A tryptophan, with its broad indole ring, was the most distinctive residue of the site considered here on the PhnB protein from Chitinophagaceae. Variants of a 90-residue minibinder were compared against this target one mutation at a time, each with the best design so far, called the reference. Every structure and every change in binding was predicted by computation, and none was measured.

Target sequence: MKDELAFAVHLSFNGNCRQAFHYYQICFGGELTLQTLADTPLGVGMSKEMRRAVVWATLRNEYFNLVGSDLSDECNIVTGNSVSILIECSSFTERSRLINKLTGRNFCAMGNGNPLVNIVDIYRTSWLLSVHS

Starting binder sequence: SPDDELIDSTYLELEKSKDGSIIKGSLVEVVKRKDGKEAVVVLAFTENLKTGEYTEQRSPLFFDTRLEAKRVSRNITKLTQVLYRRLRNQ

Backbone model:
Amino acid sequence: MKDELAFAVHLSFNGNCRQAFHYYQICFGGELTLQTLADTPLGVGMSKEMRRAVVWATLRNEYFNLVGSDLSDECNIVTGNSVSILIECSSFTERSRLINKLTGRNFCAMGNGNPLVNIVDIYRTSWLLSVHS
Amino acid sequence: SPDDELIDSTYLELEKSKDGSIIKGSLVEVVKRKDGKEAVVVLAFTENLKTGEYTEQRSPLFFDTRLEAKRVSRNITKLTQVLYRRLRNQ
Repeated sequence: MKDELAFAVHLSFNGNCRQAFHYYQICFGGELTLQTLADTPLGVGMSKEMRRAVVWATLRNEYFNLVGSDLSDECNIVTGNSVSILIECSSFTERSRLINKLTGRNFCAMGNGNPLVNIVDIYRTSWLLSVHS
Repeated sequence: SPDDELIDSTYLELEKSKDGSIIKGSLVEVVKRKDGKEAVVVLAFTENLKTGEYTEQRSPLFFDTRLEAKRVSRNITKLTQVLYRRLRNQ
């Protein structure tokens, strides 16, 4: 029997993984699951802040499987400019809707002609948005 | 359960009182259940070595794949160690 090893992008956060994944659920849709230390007996005796640390988050929809967690050992999270998550949108209308949601704008320029649009969001994740021909 | 398969186990000492009489710890296990689900079983305990009082709480988290369960087990372990270290050093 074949093991079902799914490919996923793992995003690391320093305490705000929950907020980021709720935001991505609003942007992309899908089923969001979150597990925290409060969901385990280890949360007993921890502060509210510590209990809210996200051990594992998943956002699953028809386009991708995104995972994340609050980083346990890093004092600083360093983001470079060499990695982006590519989303192939079904139409320019869909891409414009995603751009608006990711940037917080209420409108977008339809048919801007750009084959790839790069958006860096408020959680510092880089997205590349294309349209399927 | 006696039908479950133990895949991995990690012990954590979380706290020890100043006189050493009270120990708080955890056992984090990766388990394959009979129904085919992968689980991370988290046990947290407190033991008073002077009085013999012992309490524990155990709960499972369920996953579709062993890879997910192992990653979650490691994240629980790392996050717990970091957070308890911060608590001790304040």

Step 1 made L79F in the binder's first helix. The starting design could not be placed reliably on the target, so the leucine's partners were unknown. Benchmarked against the reference, the variant ranked lower for predicted binding. Its placement was also uncertain, leaving no contacts to explain the loss.

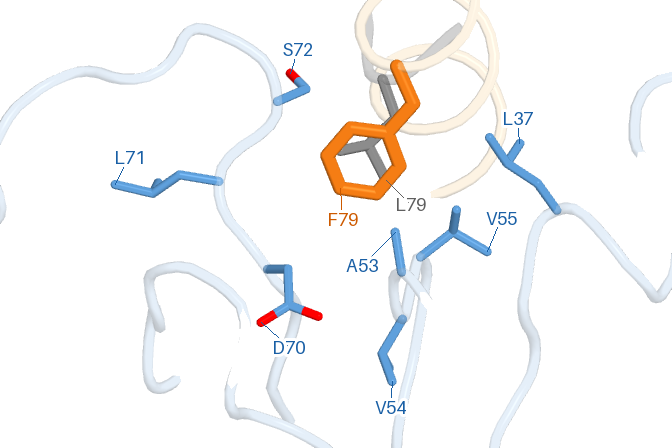
L79F beside target L37, V55, L71 and S72, with the old side chain gray, the new one orange and target residues blue. These views use one predicted model apiece and draw its polar contacts as dashes; some don't hold up in repeat predictions, and the text doesn't count them.

Step 2, S26F, replaced a serine in the binder's second strand, likewise without assignable contacts. Once it was made, the modelled interaction was undermined. No dependable pose emerged to show how the ring had done harm.

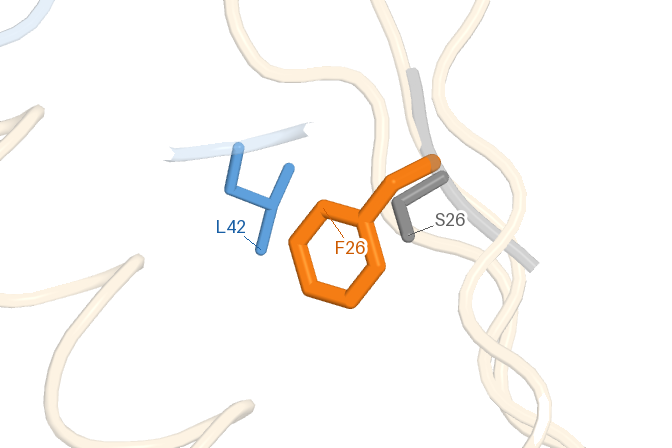
S26F beside target L42.

In step 3, T80R put a long, positive side chain in place of a helix threonine whose partners were unresolved. Predicted affinity stood below that of the reference. The complex remained ill defined, as did the cause.

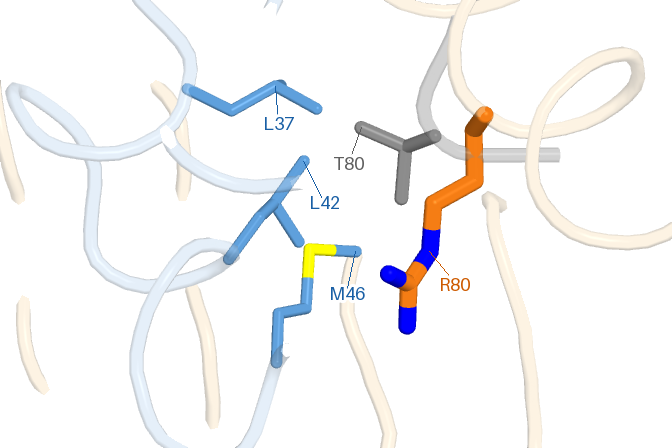
T80R with target L37, L42 and M46.

Step 4, D64Q, removed the charge of a loop aspartate with no known partner. It appeared inconsequential for predicted binding. The glutamine made no lasting contact with the target, which may explain the indifference, and the starting design remained the reference.

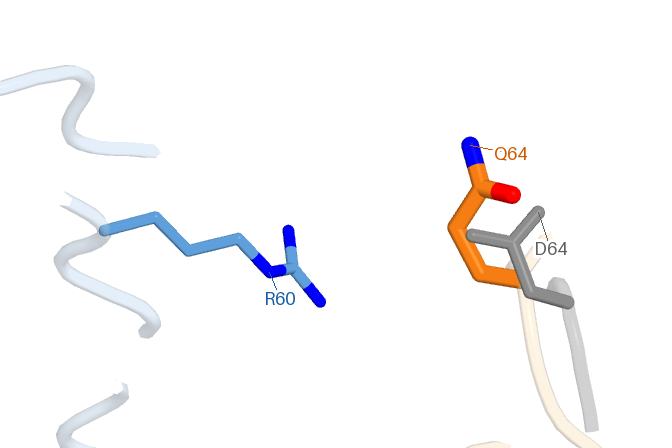
D64Q with target R60.

Step 5, F63Y, added a hydroxyl to a phenylalanine in the fourth strand, whose contacts were also undetermined. The variant ranked above the reference for predicted binding and replaced it. The tyrosine lay against target Q35 and formed a hydrogen bond with it. A glutamine amide can both donate and accept hydrogen bonds, so a ring with a polar tip probably helped to locate the binder in a way that a bare ring could not.

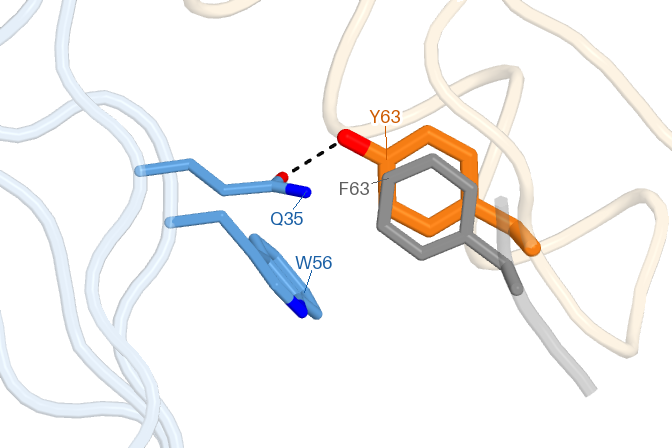
F63Y with target Q35 and W56.

Step 6 made L83E in the helix, where the leucine had rested against target M50. The modelled interaction was greatly strengthened, and the mutation was carried forward with F63Y. The glutamate touched target M46 and M50 and hydrogen-bonded to both the side chain and the backbone of target S47. Its methylene groups apparently supplied nonpolar contact while its carboxylate secured the target loop.

The wider interface shifted too, and may have shared in the gain. Binder E68 reached target W56, binder T80 met target M46, and binder L79 exchanged target V55 for M50. Binder V82 and L87 left target D73 and M50, respectively.

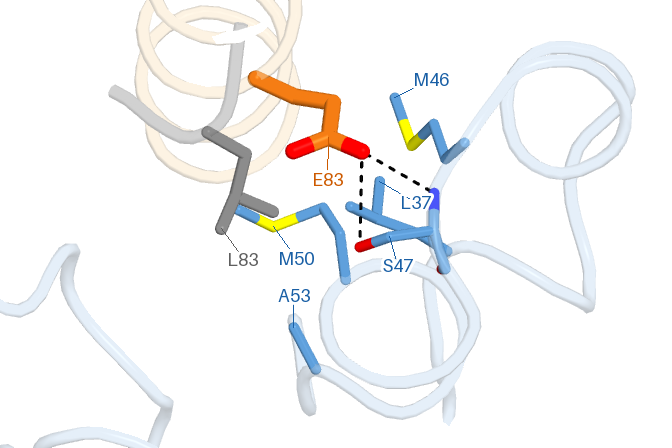
L83E with target M46, S47 and M50.

Step 7, Y63N, replaced the tyrosine that now bonded to target Q35 and lay against both Q35 and W56. Predicted affinity fell far below that of the reference, and the binder could no longer be placed with confidence. Asparagine can form hydrogen bonds, but presumably lacked the reach and aromatic surface needed here.

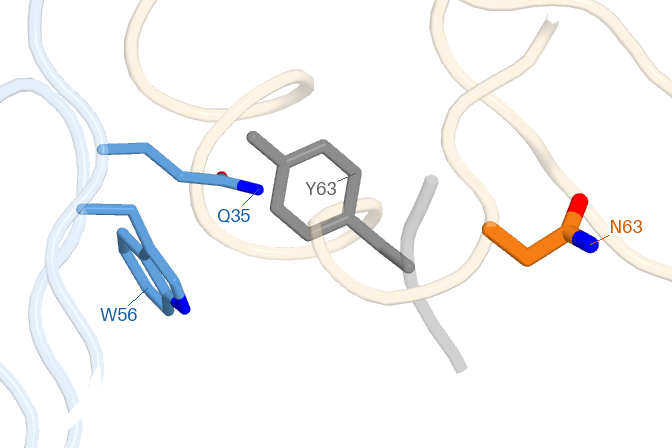
Y63N laid onto the earlier design's pose, with target Q35 and W56.

In step 8, V82L lengthened a helix residue in contact with target S72. The mutation appeared neutral for computed binding and was not kept. Leucine only grazed target S72 and E74, polar neighbours that probably offered little reward for extra hydrocarbon.

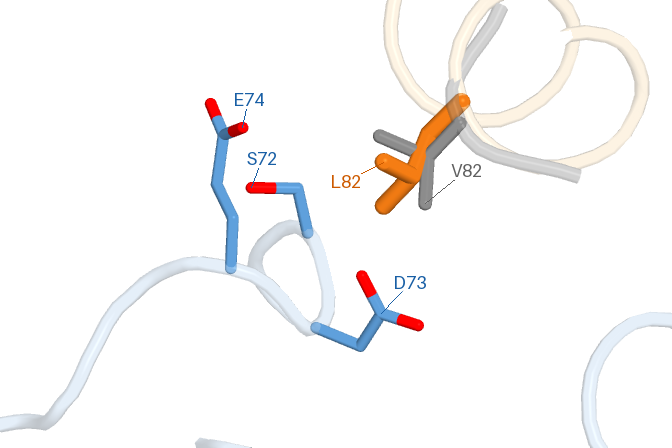
V82L with target S72, D73 and E74.

Step 9, E83R, reversed the charge of the residue that bonded to target S47 and touched M46 and M50. Against the reference, the variant ranked far lower for predicted binding. Arginine retained both methionine contacts, but traded the bonds to S47 for one to the backbone of target G45. New contacts of binder V72 with target V55 and binder V82 with target D73 did not compensate. A positive hydrogen-bond donor seemed poorly suited to a loop that had accommodated an acceptor.

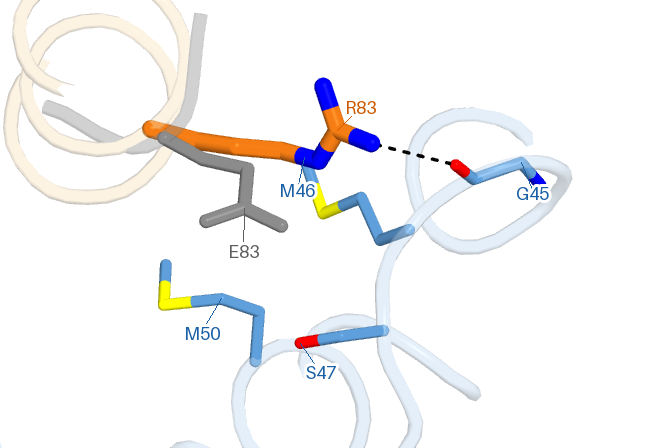
E83R with target G45, M46, S47 and M50.

Step 10 made R71M, at a helix arginine that leaned on target W56. With this mutation the modelled interaction was strengthened, and the reference now carried F63Y, L83E and R71M. Methionine touched the same tryptophan, so no new partner accounted for the gain. A flexible, uncharged side chain may have covered the indole without the cost of partly withdrawing a charge from water.

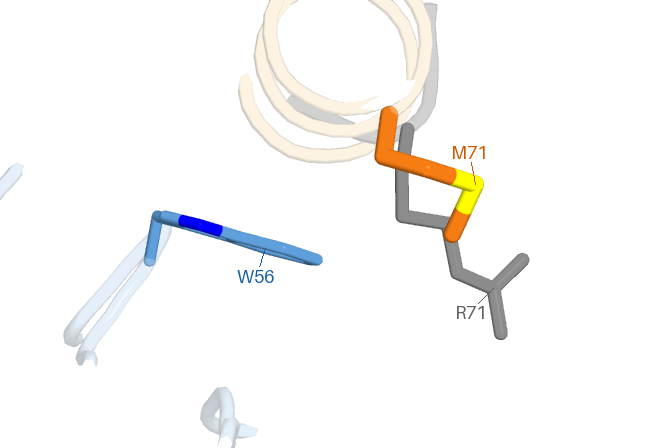
R71M beside target W56.

Step 11, S26T, added a methyl group to the strand serine, which in this reference touched target L42. Predicted affinity stood below that of the reference. Threonine still met L42, and the contacts gave no clear cause, although its branch may have fitted a close approach less well.

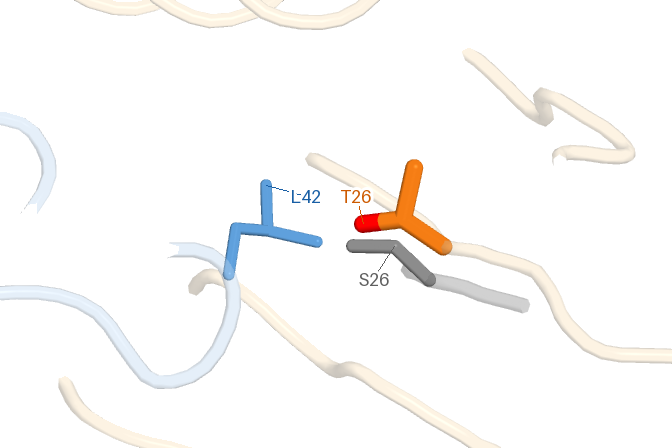
S26T beside target L42.

Step 12, S26L, placed a larger, nonpolar side chain at the same serine beside target L42. It appeared strongly detrimental to predicted binding. Leucine kept that contact, but binder V42 lost its own with L42. Binder Y63 also left target W56, and binder E68 lost its hydrogen bond to it, while binder V72 gained target V55. Extra bulk probably displaced the binder, a reading consistent with the losses for threonine and phenylalanine.

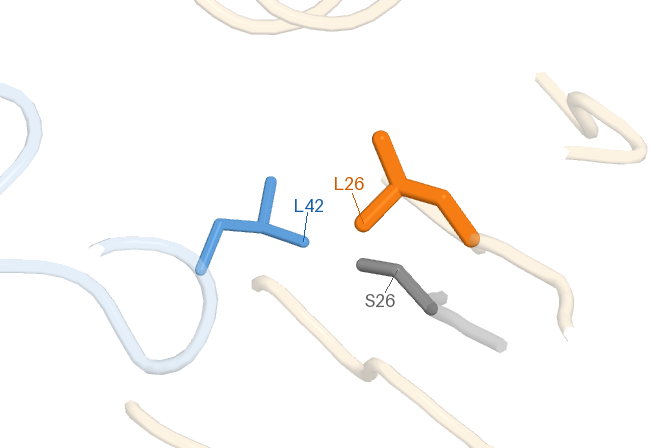
S26L beside target L42.

In step 13, Q57E introduced a charge at a fourth-strand glutamine lying against target P41. The variant ranked about equally with the reference for predicted binding and was not adopted. Glutamate, similar in shape, maintained the proline contact, which apparently did not depend on the amide.

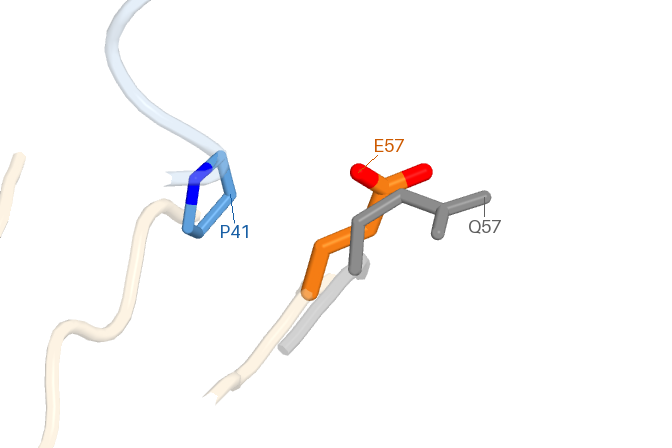
Q57E beside target P41.

Step 14, Y63I, removed the ring and hydroxyl that engaged target Q35 and W56. The modelled interaction was severely undermined. Isoleucine merely brushed both residues and lacked the hydrogen bond, and binder S26 parted from target L42. Binder L61 gained target T40, the backbone of binder F62 bonded to target Q35, and binder D64 formed a salt bridge with target R60, all without rescuing the variant. Taken with phenylalanine and asparagine, this suggested that position 63 needed the ring and the hydroxyl together.

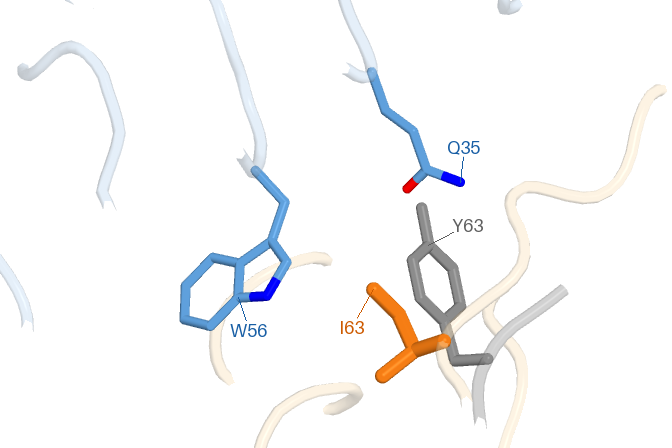
Y63I with target Q35 and W56.

Step 15, M71W, enlarged the methionine resting on target W56. Computed affinity dropped below that of the reference. The new tryptophan reached target H10, S69 and L71 as well as W56. Binder N75 bonded to the backbone of target D70, and binder K78 formed a salt bridge with target E74. However, binder E68 lost its bond to target W56, and binder S26 and N75 lost their packing against target L42 and V55, respectively. The large ring seemed to win its partners by disturbing a better arrangement.

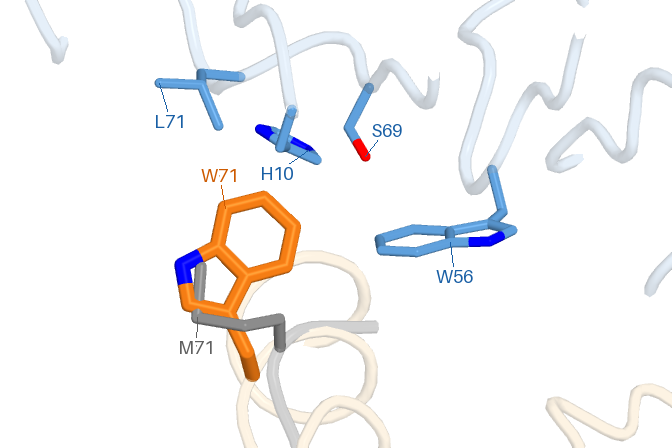
M71W, with the old binder laid onto the new pose, beside target H10, W56, S69 and L71.

Step 16, E83L, restored the starting leucine where glutamate engaged target M46, S47 and M50. It appeared detrimental to predicted binding. Leucine held only M50. Binder A44 and L87 gained target L42 and M50, respectively, but binder S26 lost target L42, and target W56 lost both the packing of binder Y63 and the bond from binder E68. As in step 6, this position seemed to influence how the whole binder was seated.

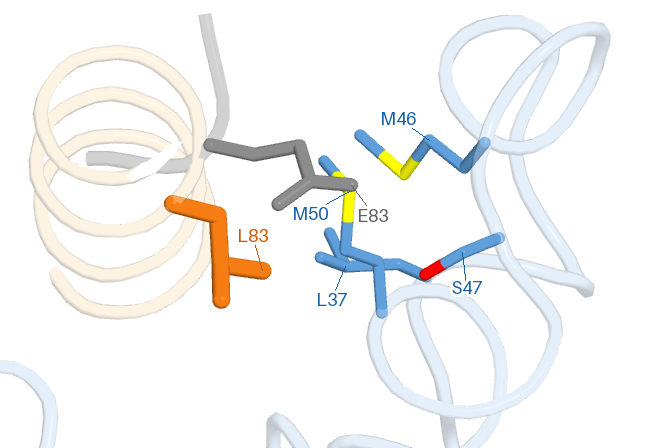
E83L with target L37, M46, S47 and M50.

Step 17, E83F, substituted an aromatic ring for the same glutamate, with its bonds to target S47 and its methionine contacts. The variant ranked about level with the reference for predicted binding, and glutamate was retained. Phenylalanine lay against target M46 and M50 without bonding to S47, and the same two interactions with target W56 were lost as in step 16. Broad contact between the ring and the methionines may have offset these losses. The S47 bonds were therefore apparently replaceable, although arginine had shown that merely reaching both methionines was insufficient.

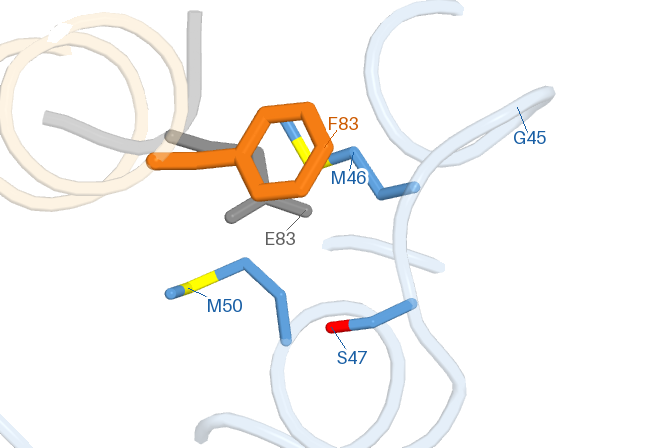
E83F with target G45, M46, S47 and M50.

In step 18, Q57A cut the glutamine against target P41 back to a methyl group. The modelled interaction was essentially preserved, and the reference stood. Alanine still touched the proline, suggesting that the outer part of the side chain contributed little.

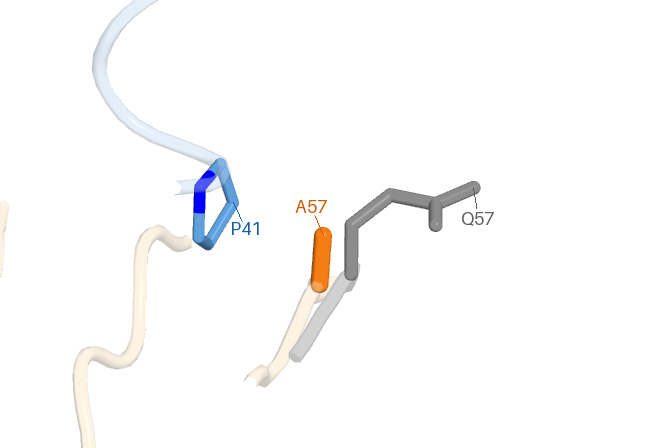
Q57A beside target P41.

Step 19, Q57S, put a small polar residue in place of that glutamine beside target P41. Predicted affinity stood roughly level with that of the reference, which was kept. Serine also met the proline, so this contact probably depended more on the position of the strand than on the side chain.

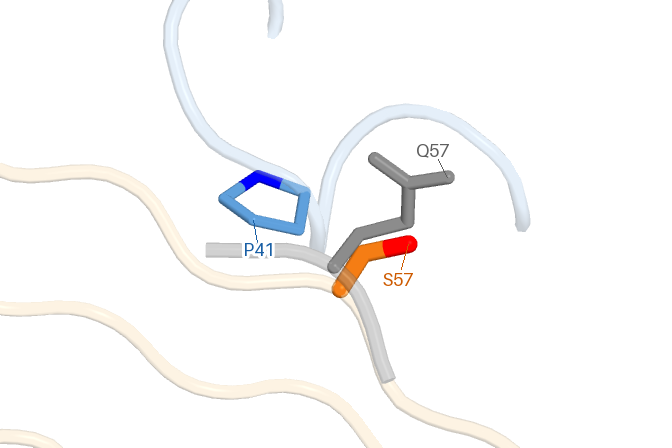
Q57S beside target P41.

The best design overall was the reference established in step 10. It carried F63Y, R71M and L83E, ranked far above the start for predicted binding, and had a confidently modelled interface.

Final binder sequence: SPDDELIDSTYLELEKSKDGSIIKGSLVEVVKRKDGKEAVVVLAFTENLKTGEYTEQRSPLFYDTRLEAKMVSRNITKLTQVEYRRLRNQ

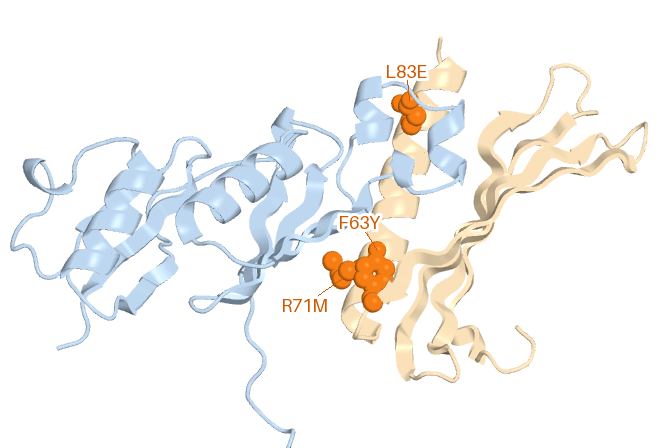
The final complex, with the target pale blue, the binder pale orange and the side chains that differ from the start as orange spheres.

The predictions favored a binder that engaged both the target's strands around Q35 and W56 and its segment from M46 to M50. At binder position 63 they favored tyrosine, which combined a ring with a hydrogen bond to target Q35. At position 71 they preferred methionine to arginine or tryptophan against target W56. At position 83 they favored glutamate, which spanned the methionines and bonded to target S47, although phenylalanine served about as well.

Other helix residues supported these positions in the model. Binder E68 bonded to target W56 and paired with target R60, and binder N75 bonded to the backbone of target V55. Binder I76, L79 and T80 together covered a nonpolar surface that included target L37, M46 and M50. Positions 57 and 82 tolerated the substitutions tried, whereas position 26 fared best as a small serine beside target L42.

The predictions disfavored added bulk at binder position 26, loss of the ring or hydroxyl at 63, and arginine or leucine at 83. They also disfavored L79F and T80R, though these were tried only in the poorly placed starting design. Additional contacts were no assurance of better predicted binding when established ones were lost in exchange.